Student: The target is an Arm DNA-binding domain-containing protein from Moraxella: MIEVKTDKQIIALKADQKEYHAKVHGKPRLSIRVRATKKGETKEWVYRYTKNGHTHKEFLGNYPTVSMAMAFDKWQELNELISKDIDPKTHYAKQAKEKERQKKINSALSVWRGQKHSRGAKKTR

The starting antibody Fv is: VH: EVQLVESGGGLVKPGGSLRLSCAASGYTFTYSLIHWVRQAPGKGLEWIGYIKVRTGETHYNEKFKTRFTISVDKAKNSAYLQMNSLRAEDTAVYYCTRNTPLEEPLDYWGQGTLVTVSS VL: DIQMTQSPSSLSASVGDRVTITCRASEDDVFYLAWYQQKPGKVPKLLIYDINNLYTGVPSRFSGTGSGTDYTLTISSLQPEDVATYFCQQAEDSPLTFGQGTKLEIK

Here is the predicted structure of the unmutated complex.
């Protein structure tokens, strides 16, 4: 089993006939999936966890767009969720819905404030 | 130190019922999953199922799902295996063992308790 | 269900020998793979987890590797206290399954 610790080691990972995973040193449940593409290879961060008797994979994005530091932050966040028996998929879906709801509220407040400001100006005489 | 201690084994007739206990100590019980695994005399290991102590969520090997029930009493730091409609092939040493949501391997095992199903 | 097939079923070796025990999974991509040691009359004891991680307190002569569907437990220099039955186990997918065991004896 290949294990990586540094950016140099991740960069050195090369595509093979079949996809493979490299473990991340000191980061249980975190690995890099290496797959061949027409252009070379992709190196994707993967977090593995078990729920309802099945192992699930949460894909965290491609190296180097998602840096080691970014992946380690996501790893810590996922560890926190798993330790509290919170399903990552449900959690992030709920966050996405809340962010969208807040955007709609902020948009509505901006329009309402514009209208109130306009009416307030007409009143001051 | 982490300890798991099974009890409640013994001789039971076919068709009978038995409840096994697993008393845990030396760690924070609520952060663990308790698994039950059995080993028939001279045979290999067979996984029965687990309970997540924090939530009460259970998951079973389908082979046992209709006859065996895993439960927990957080106040007593104990898990239980209720076995119903016992058969001769259920004769085995029954172990409780644990892992955590973040650590998949079964790192601590109890001493086992023998269940003998015989006329 | 993921089946784990161990080989050999039993083996005898001399103190100092390099011993290998293999486990084959019926499916690819088993990551949560562990090895357990069960000495005669004792309970199972964790040796290796996540294919190649040595559990705390386990002698460094034990090691694990894995590729594709094949996983190997190696004892680099067999010691008298290593007489035991060894089991591989997967926790990738329910039901959790064990190999049938490999009984290791000293010549």
């Amino acid at each position: 089993m290949i294990e990586v610790k540094t950016d140099k080691q991740i960069i050195a990972l090369k595509a093979d006939q079949k996809e493979y995973h490299a473990k991340v040193h000191g980061k249980p449940r975190l690995s890099i999936r290496v797959r061949a593409t027409k252009k070379g290879e992709t190196k994707e961060w993967v977090y593995r966890y078990t729920k309802n008797g099945h192992t699930h994979k949460e894909f965290l994005g491609n190296y180097p767009t998602v840096s080691m530091a970014m992946a380690f932050d996501k790893w810590q966040e996922l560890n926190e969720l798993i330790s509290k028996d919170i399903d990552p998929k449900t959690h992030y879906a709920k966050q996405a819905k809340e962010k969208e709801r807040q955007k709609k509220i902020n948009s509505a407040l901006s329009v309402w404030r514009g209208q109130k400001h306009s009416r307030g100006a007409k009143k001051t005489r | 130190e982490v300890q798991l201690v099974e009890s409640g084994g013994g001789l039971v007739k076919p068709g009978g019922s038995l409840r096994l206990s697993c008393a845990a100590s030396g760690y924070t019980f609520t952060y663990s999953l308790i698994h039950w695994v059995r080993q028939a005399p001279g045979k290999g290991l067979e996984w029965i199922g687990y309970i997540k102590v924090r939530t009460g969520e259970t998951h079973y090997n389908e082979k046992f799902k209709t006859r065996f029930t895993i439960s927990v009493d957080k106040a007593k730091n104990s898990a239980y295996l209720q076995m119903n409609s016992l058969r001769a092939e259920d004769t085995a040493v029954y172990y409780c063992t644990r892992n955590t949501p973040l650590e998949e391997p079964l790192d601590y095992w109890g001493q086992g308790t023998l269940v003998t199903v015989s006329s | 269900d993921i089946q784990m097939t161990q080989s050999p079923s039993s083996l005898s070796a001399s103190v100092g020998d390099r011993v290998t025990i293999t486990c084959r999974a019926s499916e690819d991509d088993v990551f949560y793979l562990a090895w357990y040691q069960q000495k005669p009359g004792k309970v199972p004891k964790l040796l290796i987890y996540d294919i190649n991680n040595l559990y705390t307190g386990v002698p460094s002569r034990f090691s694990g590797t894995g590729s594709g569907t094949d996983y190997t437990l190696t004892i680099s220099s067999l010691q008298p206290e290593d007489v035991a039955t060894y089991f591989c186990q997967q926790a990738e997918d329910s039901p959790l399954t064990f190999g049938q065991g490999t009984k290791l004896e000293i010549k």

All structures and binding effects discussed here are predicted, not measured.

Numbering each chain sequentially, what is the expected outcome of light D29Y?

Tutor: Binding is likely impaired relative to the start. In CDR-L1, D29 forms salt bridges with target R48 and K57. Tyrosine trades both for a hydrogen bond to the backbone of target E19, probably a poor exchange beside two positive charges. The start remains our working design.

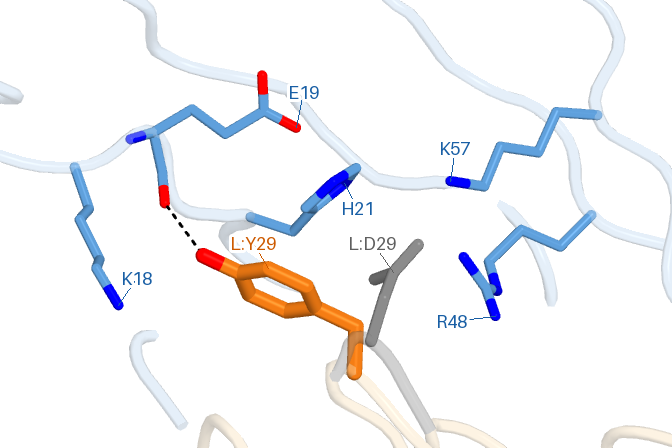
Light D29Y near target E19, R48 and K57, with the old side chain gray, the new one orange and target residues blue. Here and below, any dashes link polar atoms that lie close in one sampled model; the text follows the consensus of the predictions, so the two can differ.

Student: Before I order heavy L102T with light D93Y, does that mutant hurt binding?

Tutor: Yes, predicted binding suffers badly. Heavy L102, in CDR-H3, rests against target R29, N79, I82 and S83, while light D93, in CDR-L3, hydrogen-bonds to target H54. Threonine may be too short and polar to replace leucine, but the mutant cannot be placed reliably on the target, and neither swap can be blamed alone. Both are dropped.

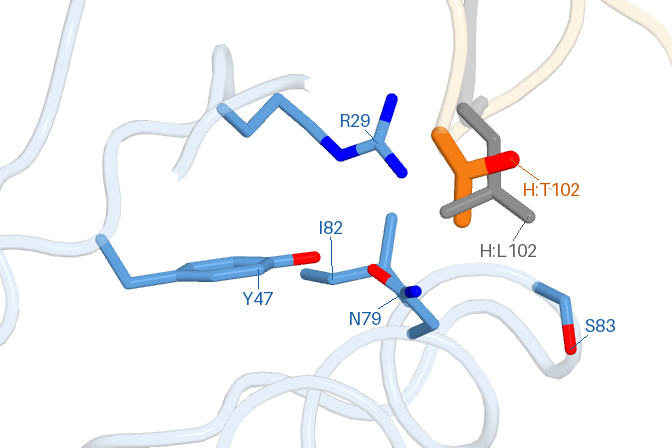
Heavy L102T with target R29, N79, I82 and S83.

Student: Tell me if light Y32F compromises binding.

Tutor: It doesn't; it is predicted to strengthen it. This CDR-L1 tyrosine lies against target R48 and T55 and hydrogen-bonds to the R48 backbone. Phenylalanine gives up that bond, keeps both neighbours and adds target T50. Elsewhere, light I51 and G66 pick up contacts with target M1. The ring apparently matters more than the hydroxyl, which may cost more to strip of water than its bond repays. F32 joins the working design.

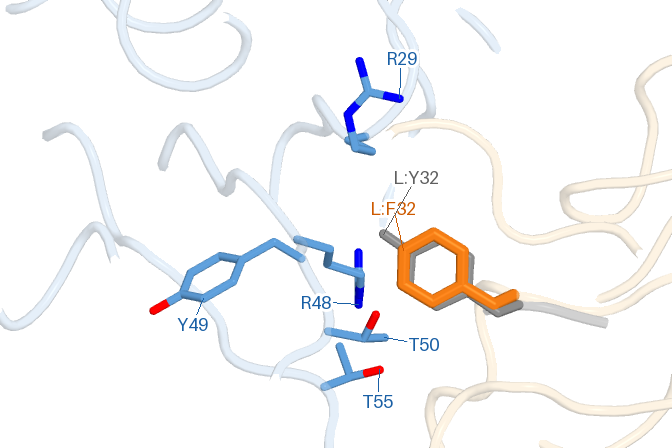
Light Y32F with target R48, T50 and T55.

Student: Would you expect light F32L to help engage the target?

Tutor: No, it should greatly hinder engagement. Leucine loses target R48 and only grazes T50 and T55. Light D93 also loses its bond to the target T55 backbone, although light F31 gains target H21. Being hydrophobic seems insufficient here without a broad, flat ring. F32 stays.

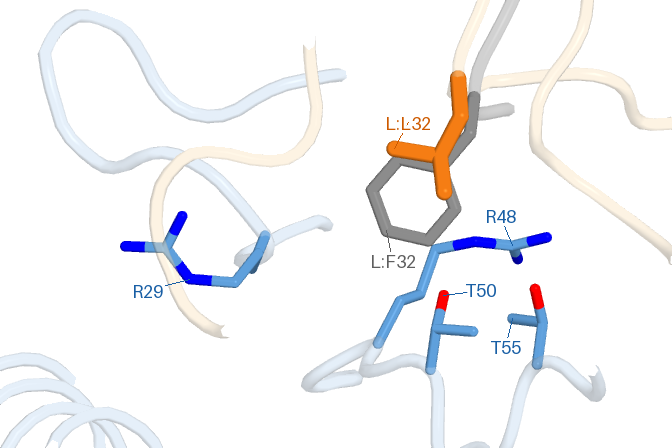
Light F32L with target R48, T50 and T55.

Student: How should heavy L102E with light F31R compare with the working design?

Tutor: Binding is likely to be severely impaired. Heavy L102 covers target N79, I82 and S83 on a helix, and light F31, in CDR-L1, leans on target K23 and R48. No trustworthy arrangement emerges for the mutant, so its contacts are unknown. Glutamate could put a charge against the helix's isoleucine, and arginine could be repelled by the basic pair. Neither is kept.

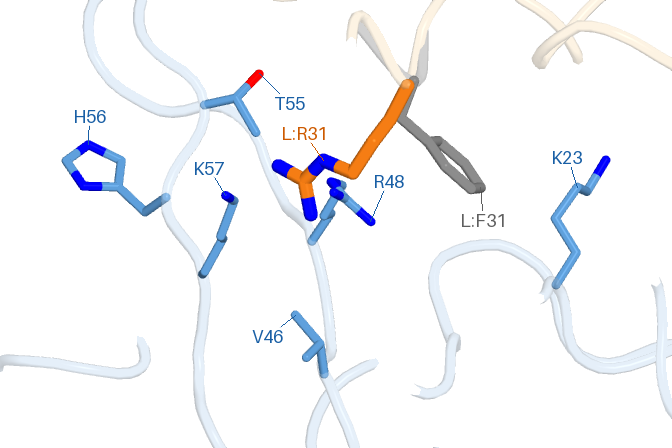
Light F31R laid onto the earlier design's pose, near target K23, R48 and K57.

Student: Before light N53D and light D93N go on the order sheet, do they hurt?

Tutor: No, together they are predicted to help. In CDR-L2, D53 turns a hydrogen bond with target K23 into a salt bridge, though it sits near the like charge of target E3. N93 keeps aspartate's hydrogen bonds to target H54 and the T55 backbone, so those need no charge. The salt bridge is a plausible cause, but the swaps aren't separated. Both carry forward.

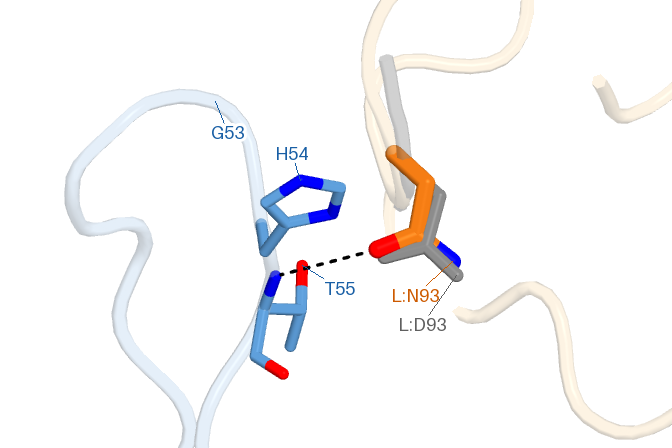
Light D93N with target G53, H54 and T55.

Student: Does heavy Y50R with heavy L102R compromise binding?

Tutor: Yes, modelled binding is compromised. At heavy 50, in CDR-H2, either residue only brushes target N52 and G53. R102 retains the backbone hydrogen bond to target R29 and the contact with N79, but loses leucine's packing against R29, I82 and S83. Heavy T55 and H59 also slip from target D85 and G53, respectively. Lost hydrophobic contact may contribute, and the working design takes neither swap.

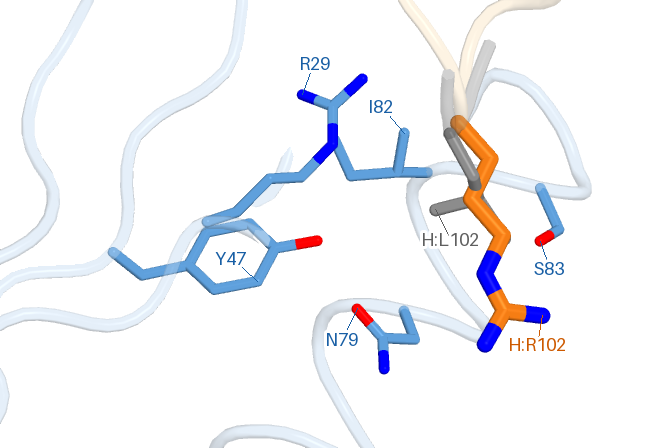
Heavy L102R with target R29, N79, I82 and S83.

Student: Would you expect heavy P101N with heavy E104Y to help?

Tutor: No, engagement should be much poorer. In CDR-H3, P101 sits against target I82, which asparagine hardly reaches. Y104 exchanges glutamate's hydrogen bond to target T50 for contact with R29. Heavy L102 loses its backbone bond to that arginine, and heavy T55 and H59 again lose contacts. Proline's rigidity may hold the loop in shape, or tyrosine's bulk may displace it. Both swaps are discarded.

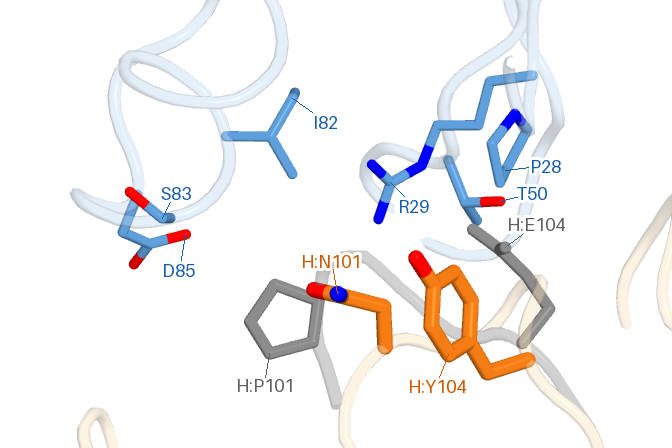
Heavy P101N and E104Y with target R29, T50 and I82.

Student: What is the expected outcome of heavy E57T?

Tutor: Binding is likely comparable to the working design's. This CDR-H2 glutamate only skims target N52, and threonine makes no lasting contact. Heavy T55 loses target D85 at little apparent cost. The position looks peripheral, and E57 stays.

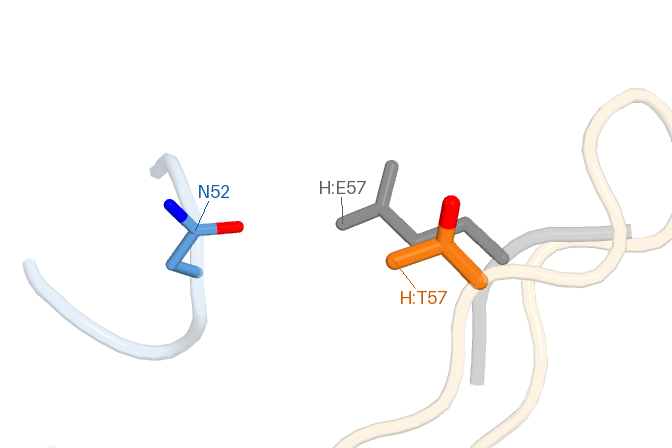
Heavy E57T with target N52.

Student: If I order light D50E with light S94V, does binding suffer?

Tutor: No, it is predicted to improve. In CDR-L2, E50 keeps the backbone hydrogen bond to target K23 and, presumably through its extra reach, adds a salt bridge with K23, contact with P28 and a hydrogen bond to the R29 backbone. In CDR-L3, V94 preserves serine's packing and backbone pairing with target G53.

Other contacts shift too: light F31 gains target R29, for instance, while heavy E104 lets go of target T50. E50 shows the clearer change, but the credit belongs to the pair, and both enter the working design.

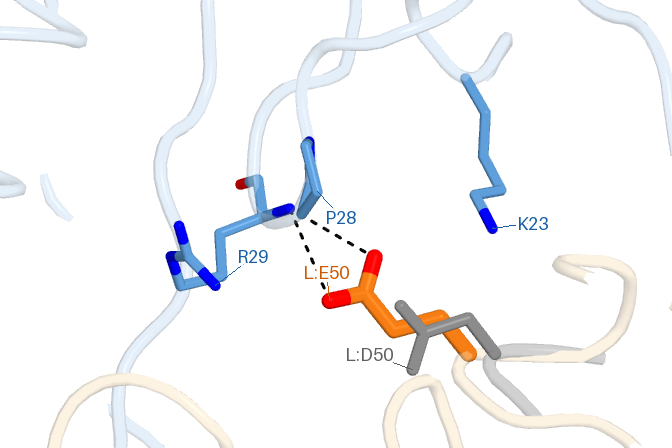
Light D50E with target K23, P28 and R29.

Student: Tell me if light F31M with light Y49F compromises binding.

Tutor: No, predicted binding is intact, at about the same level. M31 still lies against target K23 and R48, though not R29, suggesting that a flexible nonpolar chain can serve here. Light Y49, in the framework, scarcely meets target K23, and phenylalanine has no stable contact. Light E92 gains a salt bridge with target R48, while light F32 loses target Y49. Neither swap is adopted.

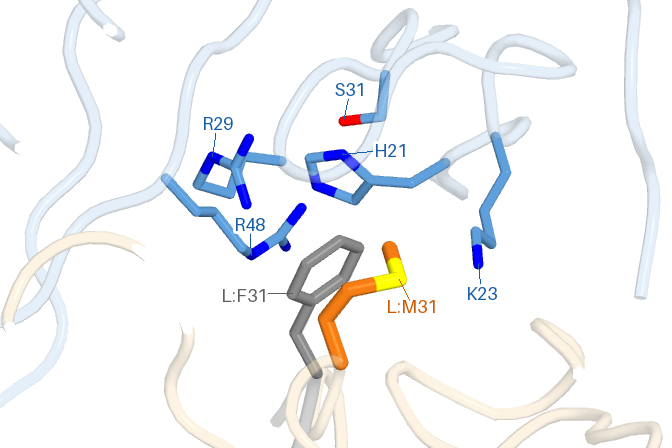
Light F31M with target K23, R29 and R48.

Student: Should light F31W with light D53E help engagement?

Tutor: No, modelled engagement seems unaffected. The larger W31 keeps target K23 and R48 and adds H21 and S31, but loses R29. E53 has the same salt bridge with target K23 and the same proximity to E3, while light N52 loses its bond to that lysine. Gains and losses may cancel, and the working design is unchanged.

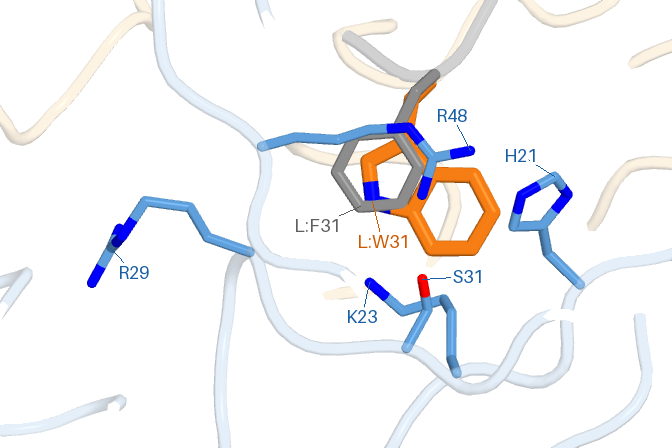
Light F31W with target H21, K23, S31 and R48.

Student: What do you expect from heavy E104Q with light V30I?

Tutor: Likely comparable binding. Heavy E104 has no persistent partner in the working design, whereas glutamine hydrogen-bonds to target T50. Heavy E103 also gains a salt bridge with target R29. Light 30, in CDR-L1, makes no sustained contact either way. The contacts don't explain the lack of benefit, and both swaps are left out.

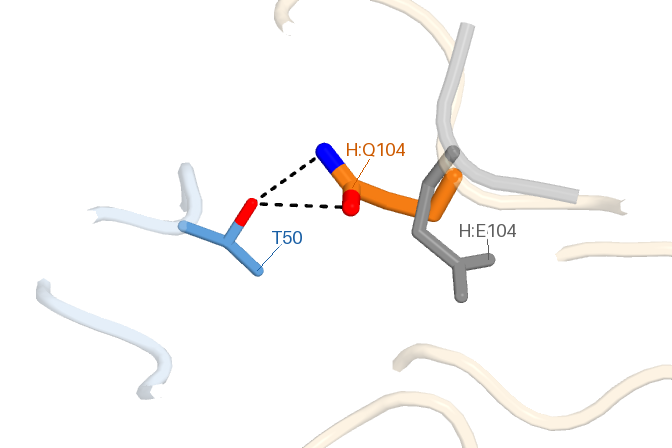
Heavy E104Q with target T50.

Student: Before I order light A91L with light E92G, do they hurt?

Tutor: No, the pair is predicted to be essentially neutral. In CDR-L3, A91 only grazes target T50 and T55, and leucine grazes just T50. G92 loses packing against target T55 but keeps the backbone hydrogen bonds, which may be what counts there. Heavy E57 and light N93 lose some packing as well. Neither swap is retained.

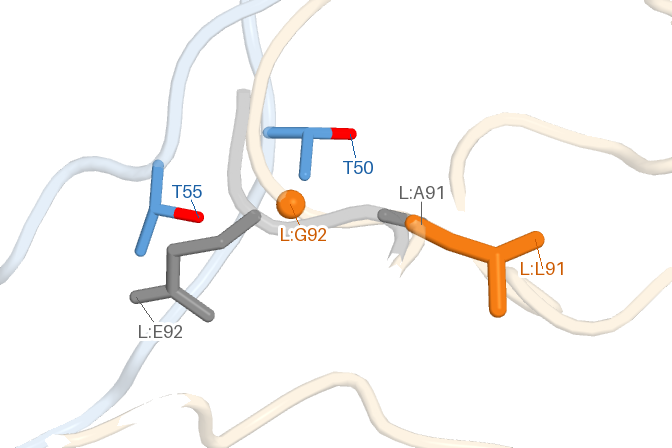
Light A91L and E92G with target T50 and T55.

Student: Which design comes out best overall?

Tutor: The one carrying light Y32F, D50E, N53D, D93N and S94V, with the heavy chain unchanged. Its predicted binding is far better than the start's, and its interface is confidently modelled: VH: EVQLVESGGGLVKPGGSLRLSCAASGYTFTYSLIHWVRQAPGKGLEWIGYIKVRTGETHYNEKFKTRFTISVDKAKNSAYLQMNSLRAEDTAVYYCTRNTPLEEPLDYWGQGTLVTVSS VL: DIQMTQSPSSLSASVGDRVTITCRASEDDVFFLAWYQQKPGKVPKLLIYEINDLYTGVPSRFSGTGSGTDYTLTISSLQPEDVATYFCQQAENVPLTFGQGTKLEIK

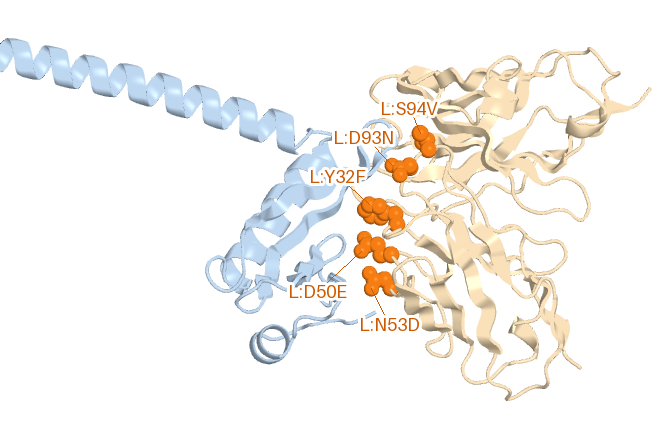
The final complex, with the target pale blue, the binder pale orange and side chains that differ from the start as orange spheres.

Student: So what does this target want from a binder?

Tutor: On the light chain, the predictions favor acidic side chains facing the target's basic ones: D29, which initially pairs with target R48 and K57, and E50 and D53 around target K23. They favor phenylalanine at light 32, against target R48 and T55, while light 31 tolerates several large nonpolar residues. Light 92 and 94 pair with the backbone of target T55 and G53, apparently leaving some freedom in side chain, and neutral N93 suffices to bond with target H54.

On the heavy chain, they favor keeping P101 and L102 against the target helix around I82, although every replacement there comes with a second swap. Heavy K52 forms a salt bridge with target D85, but its importance is untested. The changes to avoid appear to be losing the charge at light 29, losing the ring at light 32, and putting polar or charged residues at heavy 101 and 102.